# Mutating a minibinder against ribosomal protein S7

The target is 40S ribosomal protein S7 from Nematocida: MSLKREDSNSNQNQQVANLIKNAIKGADIPEEEYSAIKITAIEKEGILTTTVAVSESIMTAMKKQKMALIEKMESILNGTVFIIRDRIVQEAIGKGGKTVIQSPITHTAYQEKVVNDLVAPSHIVDRRTVVREDGSKLEKMIIDAKHKAEASNRFEPMRVVFEEMFGKKALFLANYY

The starting binder has 63 residues: GNMEIELRKVKKGGIPYVQMDVKDGDKNYVIYLLLKDYLKKKDSFDRNPKKLKDYARRAIKKQ

A model of the two together, with the target as the first chain:
Amino acid sequence: MSLKREDSNSNQNQQVANLIKNAIKGADIPEEEYSAIKITAIEKEGILTTTVAVSESIMTAMKKQKMALIEKMESILNGTVFIIRDRIVQEAIGKGGKTVIQSPITHTAYQEKVVNDLVAPSHIVDRRTVVREDGSKLEKMIIDAKHKAEASNRFEPMRVVFEEMFGKKALFLANYY
Amino acid sequence: GNMEIELRKVKKGGIPYVQMDVKDGDKNYVIYLLLKDYLKKKDSFDRNPKKLKDYARRAIKKQ
Repeated sequence: MSLKREDSNSNQNQQVANLIKNAIKGADIPEEEYSAIKITAIEKEGILTTTVAVSESIMTAMKKQKMALIEKMESILNGTVFIIRDRIVQEAIGKGGKTVIQSPITHTAYQEKVVNDLVAPSHIVDRRTVVREDGSKLEKMIIDAKHKAEASNRFEPMRVVFEEMFGKKALFLANYY
Repeated sequence: GNMEIELRKVKKGGIPYVQMDVKDGDKNYVIYLLLKDYLKKKDSFDRNPKKLKDYARRAIKKQ
């Protein structure tokens, strides 16, 4: 079951957003991109995770500091934190000349970006679809990680986020060379 | 039946394929299908996994 907390989470969400802004204040990032940061808490199966969805510009600007920022955010939020890229949307002129909101990237392309962001600093070496005897499907994401035990501690939070965001059953596991 | 199929993308000579690792009881098979051909069938396989299993059985028979 996913739960949303209002007042306490709102104050902590502002602290998290401020950590990002302070870490990259030397970059030329418009204020509206900081205002668009989306912070979503998921509590499921006894696991508390938070996703912090940022623009591509913010992700690029924070690249070197990302893991240190996540550590601070996890202390503030008392749970696992993932910084992911937000889905890009654009205004477009639809049939009849009306303005509509669309995304220039496919759902599958966005999913791949999110998976890569979830597993960072590790990377995906293989992705497999298992079709079981009963027809159910499982997405296996095989990760190359330098420190398998430390990376493995985050695999269940990664699964919870992926399944909640995309509605697909998943398994994250380490690849032994 | 008791068939489980694992699908993954691979490249052979720079050409993308789907590799199907098929476990059928105690027997294991490997089938390669061009990625472009797989994509034409993907929606059908997703809707009806029996069709994927039937495809695998026919491909094994031709080996």

The site runs along a target strand from D126 to R132, through loop residue E133, and on to G135, K137 and K140. Every residue numbered above 100 here is the target's. The binder's first strand pairs with the target strand, backbone to backbone, while its two helices contact V131, E133, G135 and K137.

All structures and binding changes are computed by a model, not measured.

## Step 1: L7E/G13K

Binder L7, in the first strand, shares a backbone hydrogen bond with target T129. G13 sits in a loop without lasting target contact. Does L7E/G13K hurt predicted binding?

Result: No, it helps, and this becomes the working design. E7 keeps the backbone bond and K13 stays free of the target. Target E133 gains hydrogen bonds from the backbone of binder M3 and a salt bridge from K53. These may explain the gain, but neither mutation can be credited alone.

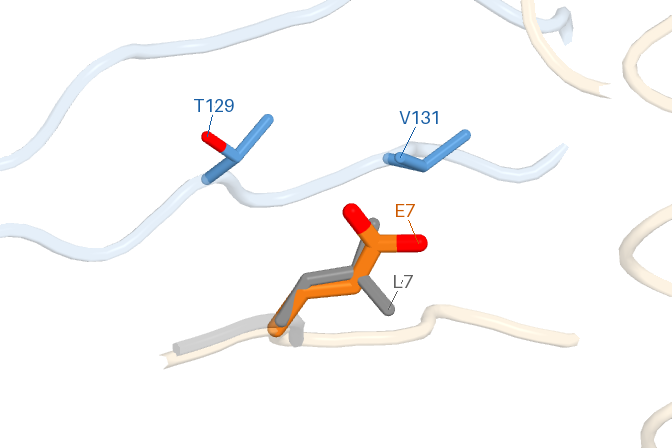
L7E beside target T129 and V131, with the old side chain gray, the new one orange and target residues blue. The close-ups each come from a single predicted structure, whose polar contacts are dashed; the text goes by what most predictions agree on, which may be fewer bonds.

## Step 2: E7S/L52R

Binder E7 pairs with target T129, and L52, in the second helix, rests against V131. Is E7S/L52R estimated to strengthen, weaken or preserve binding?

Result: It weakens binding greatly, by this estimate, and is dropped. S7 keeps the backbone bond. R52 still meets V131 but brings a positive charge near target K137. Repulsion is plausible, though the serine may contribute.

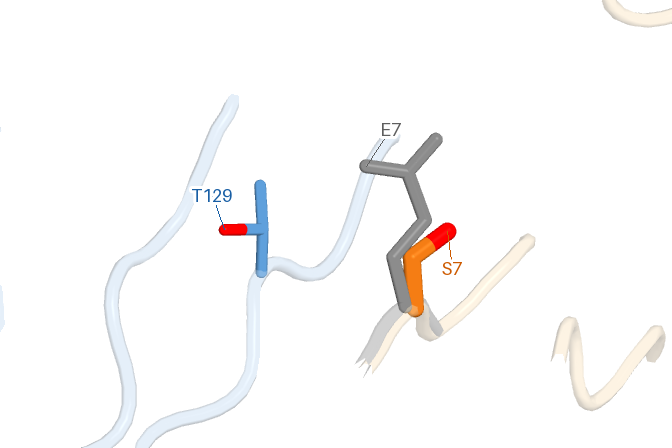
E7S beside target T129.

## Step 3: E7M/P49A

Binder E7 holds target T129 only through the backbone, while P49, in the second helix, lies against G135. Is E7M/P49A a favourable change for predicted binding?

Result: Yes, favourable, and both mutations join the working design. M7 adds side-chain contact with T129, while A49 only grazes V131 and G135. Binder D46 and K53 gain hydrogen bonds to K137 and R132 respectively, though the E133 contacts gained in step 1 disappear. Methionine's flexible, nonpolar chain may suit threonine's methyl group, or removing proline may let the helix settle differently.

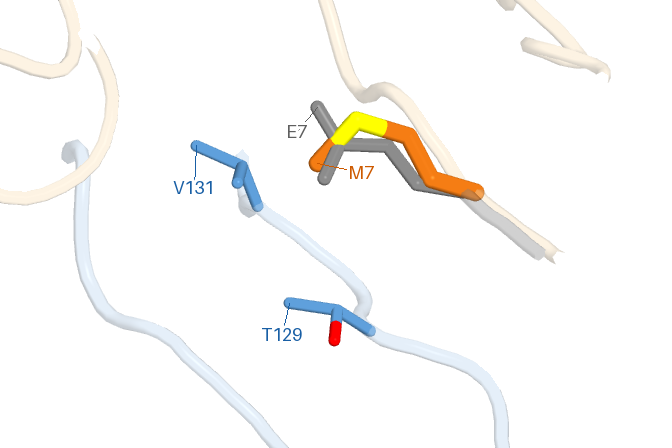
E7M beside target T129 and V131.

## Step 4: M7Q/A49P

Binder M7 leans on target T129, and A49 skims V131 and G135. How does M7Q/A49P fare in the prediction against the working design?

Result: It fares worse and is set aside. Q7 keeps only the backbone bond, P49 returns to G135, and the other contact changes of step 3 reverse. That step's arrangement seems preferable, though the two positions again change together.

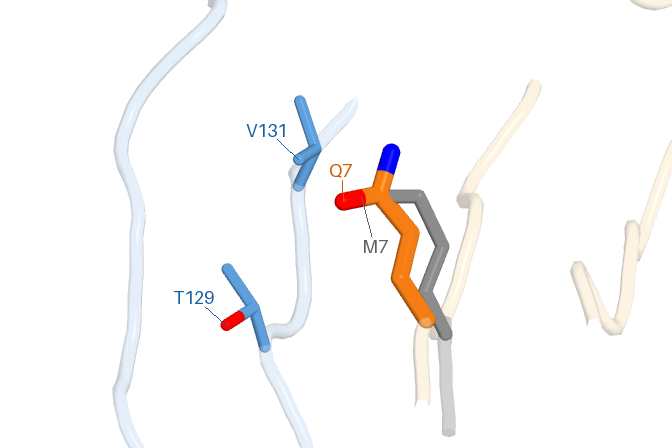
M7Q beside target T129 and V131.

## Step 5: M7N/R8I

Next to binder M7 and its T129 contact, R8 forms a salt bridge with target D126 and lies against the similarly charged R128. Should M7N/R8I be a priority when choosing binders to make?

Result: No, predicted binding falls sharply, and the working design stands. The model cannot place this variant reliably, so its contacts are unknown. Isoleucine cannot form a salt bridge and asparagine generally suits strands poorly, so either could be responsible.

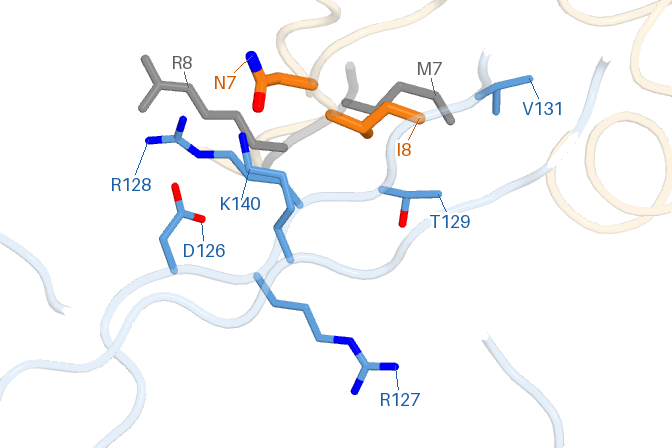
M7N/R8I laid onto the earlier design's pose, with target D126, R127, R128, T129, V131 and K140.

## Step 6: F45R/D46E

In the binder's first helix, F45 brushes target K137, and D46 hydrogen-bonds to it through the backbone. Does F45R/D46E hurt predicted binding?

Result: Yes, it hurts, and neither mutation is kept. Both positions retain their contacts and binder A49 settles against G135, so the contacts do not explain the loss.

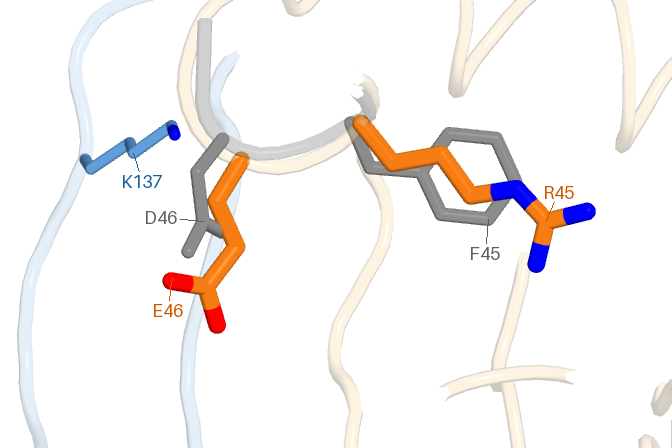
F45R/D46E beside target K137.

## Step 7: E6Y

Binder E6, in the first strand, lies against target R128 and V130 and forms salt bridges with R128 and K140. What is the best estimate: does E6Y strengthen, weaken or preserve binding?

Result: It weakens binding severely, by this estimate, so E6 stays. No dependable bound structure emerges. This single mutation shows that position 6 matters, probably because a bulky, neutral tyrosine cannot replace a carboxylate between two positive side chains.

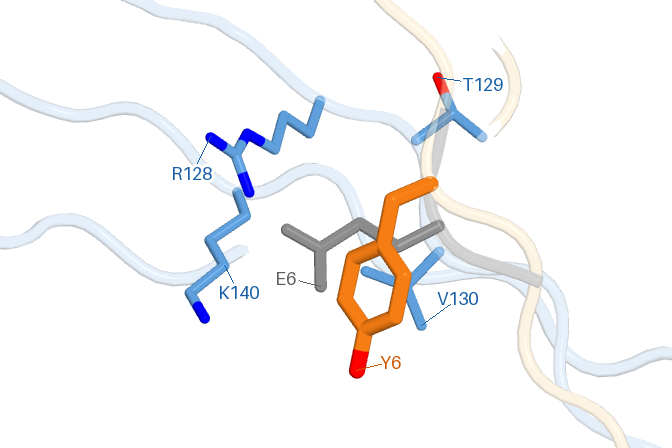
E6Y with target R128, T129, V130 and K140.

## Step 8: E6L/D46W

Binder E6 bridges target R128 and K140, while the D46 backbone bonds to K137. Could E6L/D46W be called favourable for modelled binding?

Result: No, it is strongly unfavourable and is discarded. The binder's placement is uncertain. Leucine might cover V130 but offers no charge for the salt bridges, and the large tryptophan may add its own cost.

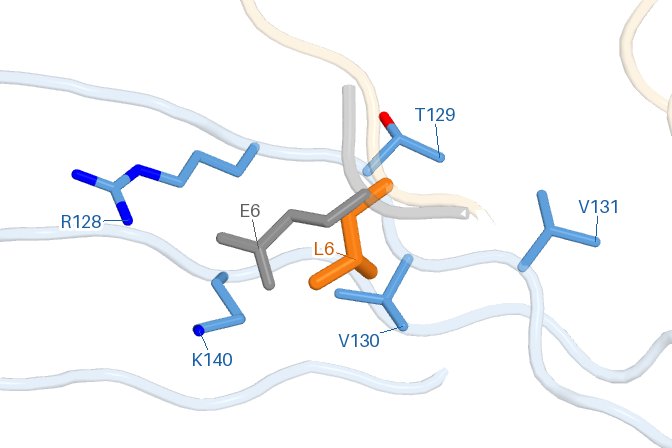
E6L laid onto the earlier design's pose, with target R128, T129, V130, V131 and K140.

## Step 9: E4R/E6R

Binder E4 and E6 share one face of the first strand. Both touch target V130, and E6 also pairs with R128 and K140. How is E4R/E6R predicted to fare against the working design?

Result: It fares worse and is not kept. The binder sits differently on the target, and neither arginine holds a lasting contact. Positive charges facing target R128, R132 and K140 likely disfavour the earlier arrangement.

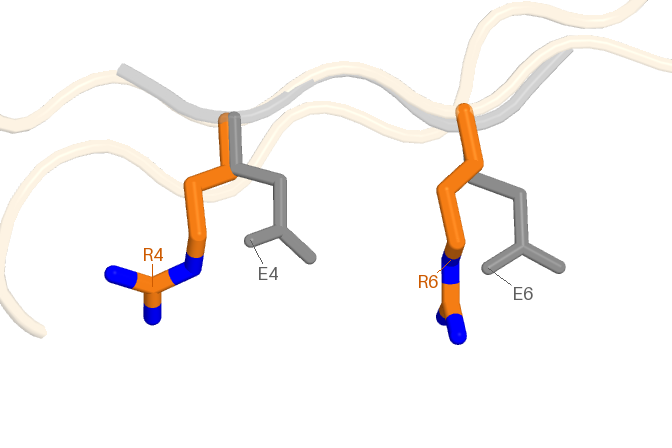
E4R/E6R with the old binder laid onto the new pose, where no target residue is close enough to draw.

## Step 10: E6H/F45E

Binder E6 engages target R128, V130 and K140, whereas F45 only just reaches K137. Does E6H/F45E deserve priority for making?

Result: No, expected binding drops steeply, and the variant is dropped. H6 touches V130 but loses both salt bridges, and binder L52 leaves V131. New contacts from M3 to E133 and A49 to G135 do not compensate. The missing charge at position 6 is again a likely cause, although F45E may share the blame.

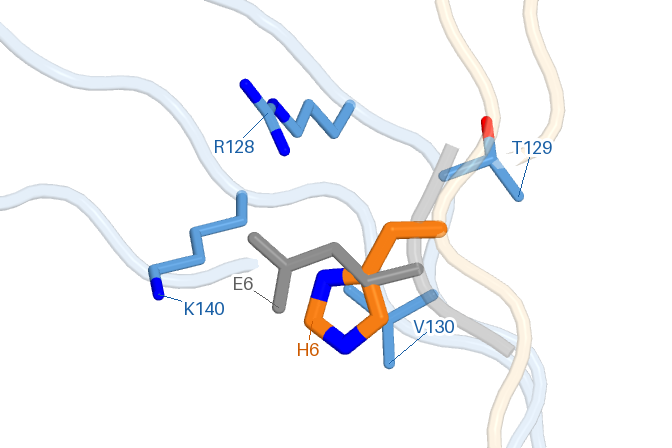
E6H with target R128, T129, V130 and K140.

## Step 11: M3H/F45G

Binder M3, in the opening loop, lightly contacts target V131, R132 and E133, and F45 grazes K137. Is M3H/F45G predicted to hurt binding?

Result: Yes, badly, so the working design is unchanged. The model finds no trustworthy placement, and such faint original contacts do not explain why. Replacing a large aromatic residue with glycine might destabilise the binder's first helix.

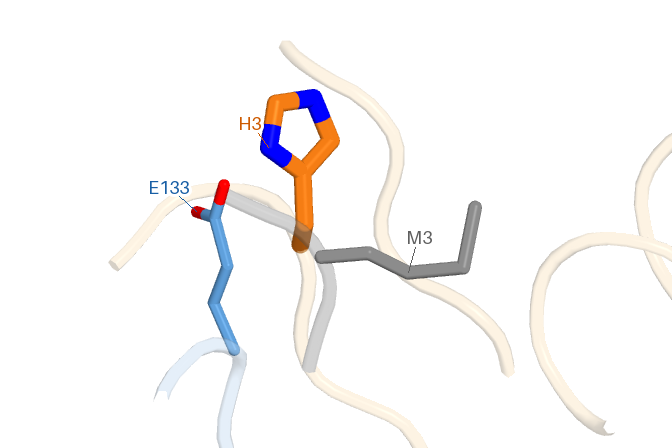
M3H beside target E133.

## Step 12: I5A/R8Q

Binder I5 pairs its backbone with target V131, while R8 bridges to D126 and lies along R128. Would the model have I5A/R8Q strengthen, weaken or preserve binding?

Result: It weakens binding greatly, by this estimate, and is rejected. A5 keeps the backbone bond, and Q8 hydrogen-bonds to R128 but loses the D126 salt bridge. Binder M7's side chain leaves T129 and K53 loses its bonds to R132 and E133, although M3 gains bonds to E133 and E4 a salt bridge to R132. The lost charge pair and alanine's weaker preference for strands are both plausible causes.

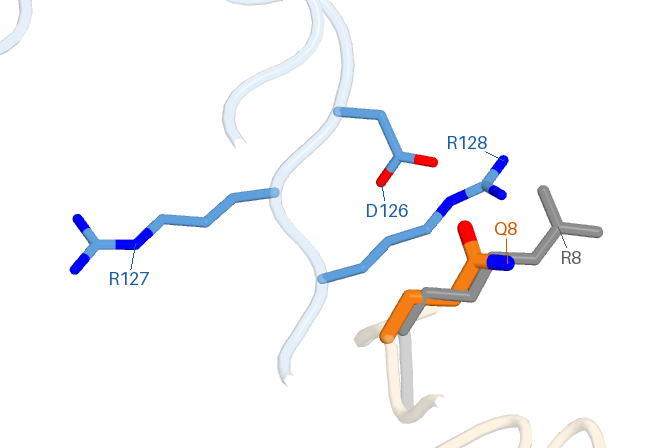
R8Q with target D126, R127 and R128.

## Step 13: G1N/M7Q

Binder G1, at the chain's tip, scarcely meets target E133, while M7 contacts T129 by backbone and side chain. Is G1N/M7Q favourable for predicted binding?

Result: No, unfavourable, and it is left behind. N1 remains marginal, and Q7 keeps only the backbone bond. As in step 4, the loss accompanies M7Q, which suggests that methionine suits this spot better than glutamine.

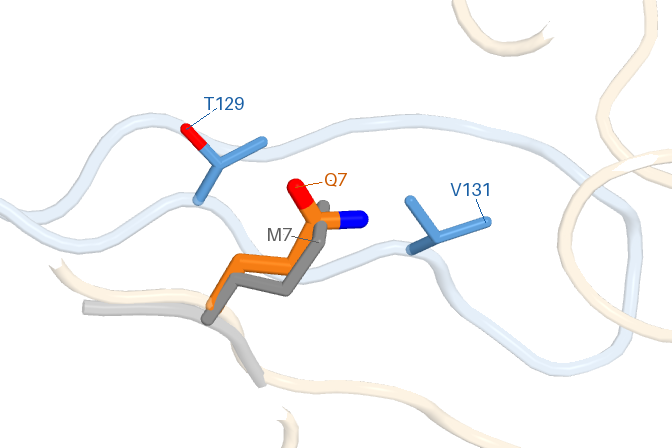
M7Q with target T129 and V131.

## Step 14: K53F

Binder K53, in the second helix, hydrogen-bonds to the backbone of target R132 and E133. How does K53F fare in the model beside the working design?

Result: It fares better and becomes the working design. F53 lies across V131, R132 and E133. Binder M3 regains its hydrogen bonds to E133, and E4 its salt bridge with R132. The ring probably offers a broad surface to the valine and the nonpolar parts of its neighbours, outweighing lysine's lost bonds.

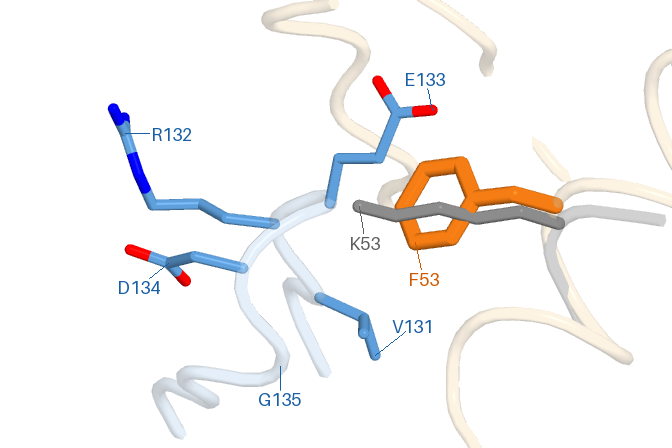
K53F with target V131, R132, E133, D134 and G135.

## Step 15: R57Q

Binder R57, a helical turn beyond F53, forms a salt bridge with target E133. Should R57Q be prioritised?

Result: There is no particular reason to, since predicted binding is about the same, and R57 stays. Q57 makes no lasting target contact. The bridge appears dispensable, perhaps because binder M3 and F53 already hold E133.

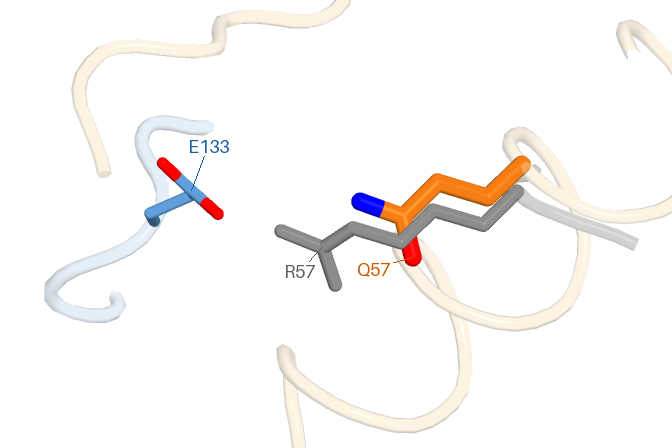
R57Q beside target E133.

## Step 16: I5K/E6Y

Binder I5 pairs with the backbone of target V131, and E6 contacts R128, V130 and K140. Does I5K/E6Y hurt computed binding?

Result: Yes, heavily, and it is not adopted. The complex cannot be modelled with confidence. E6Y alone has a similar effect in step 7, so the contribution of I5K is unknown.

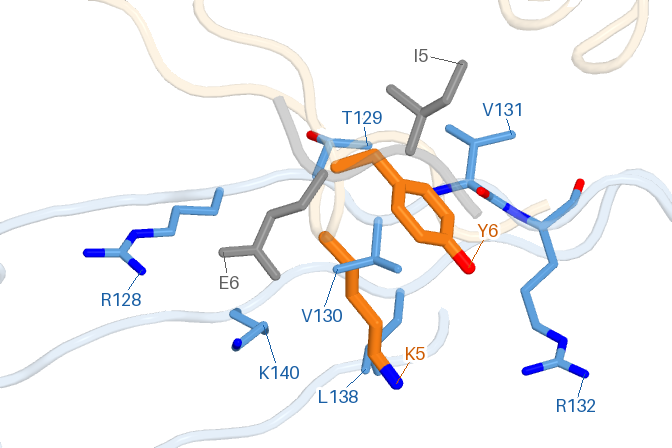
I5K/E6Y laid onto the earlier design's pose, with target residues including R128, V130, V131 and K140.

## What does this target want from a binder?

The best design comes from step 14 and carries L7M/G13K/P49A/K53F: GNMEIEMRKVKKKGIPYVQMDVKDGDKNYVIYLLLKDYLKKKDSFDRNAKKLFDYARRAIKKQ

It is predicted to bind far better than the starting binder, with a confidently modelled interface.

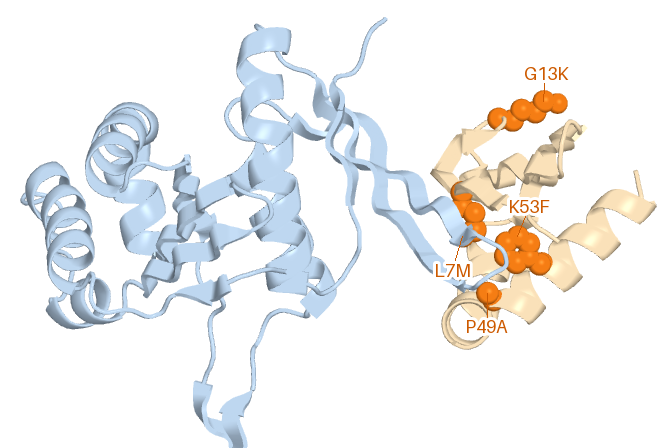
The final complex, with the target pale blue, the binder pale orange and side chains that differ from the start as orange spheres.

The predictions favour a paired strand, with the backbones of binder M3, I5 and M7 bonded to target E133, V131 and T129. Along it they favour complementary charges: E4 for R132, E6 for R128 and K140, and R8 for D126. The case is strongest for glutamate at position 6, as every variant replacing it fares worse. Methionine is the best-supported choice at position 7, but it is never tested alone and its side-chain contact with T129 does not persist in the final model.

On the second helix, the predictions favour nonpolar cover for target V131, from L52 and especially F53, the only gain traced to a single mutation. Binder D46 pairs with K137 in the final model, while R57's salt bridge seems optional. K13 and A49 are carried along without separate evidence of benefit.

The predictions argue against neutral or positive residues at position 6. More tentatively, because these mutations come in pairs, they also disfavour arginine at positions 4 and 52 and the replacement of I5, R8 or F45.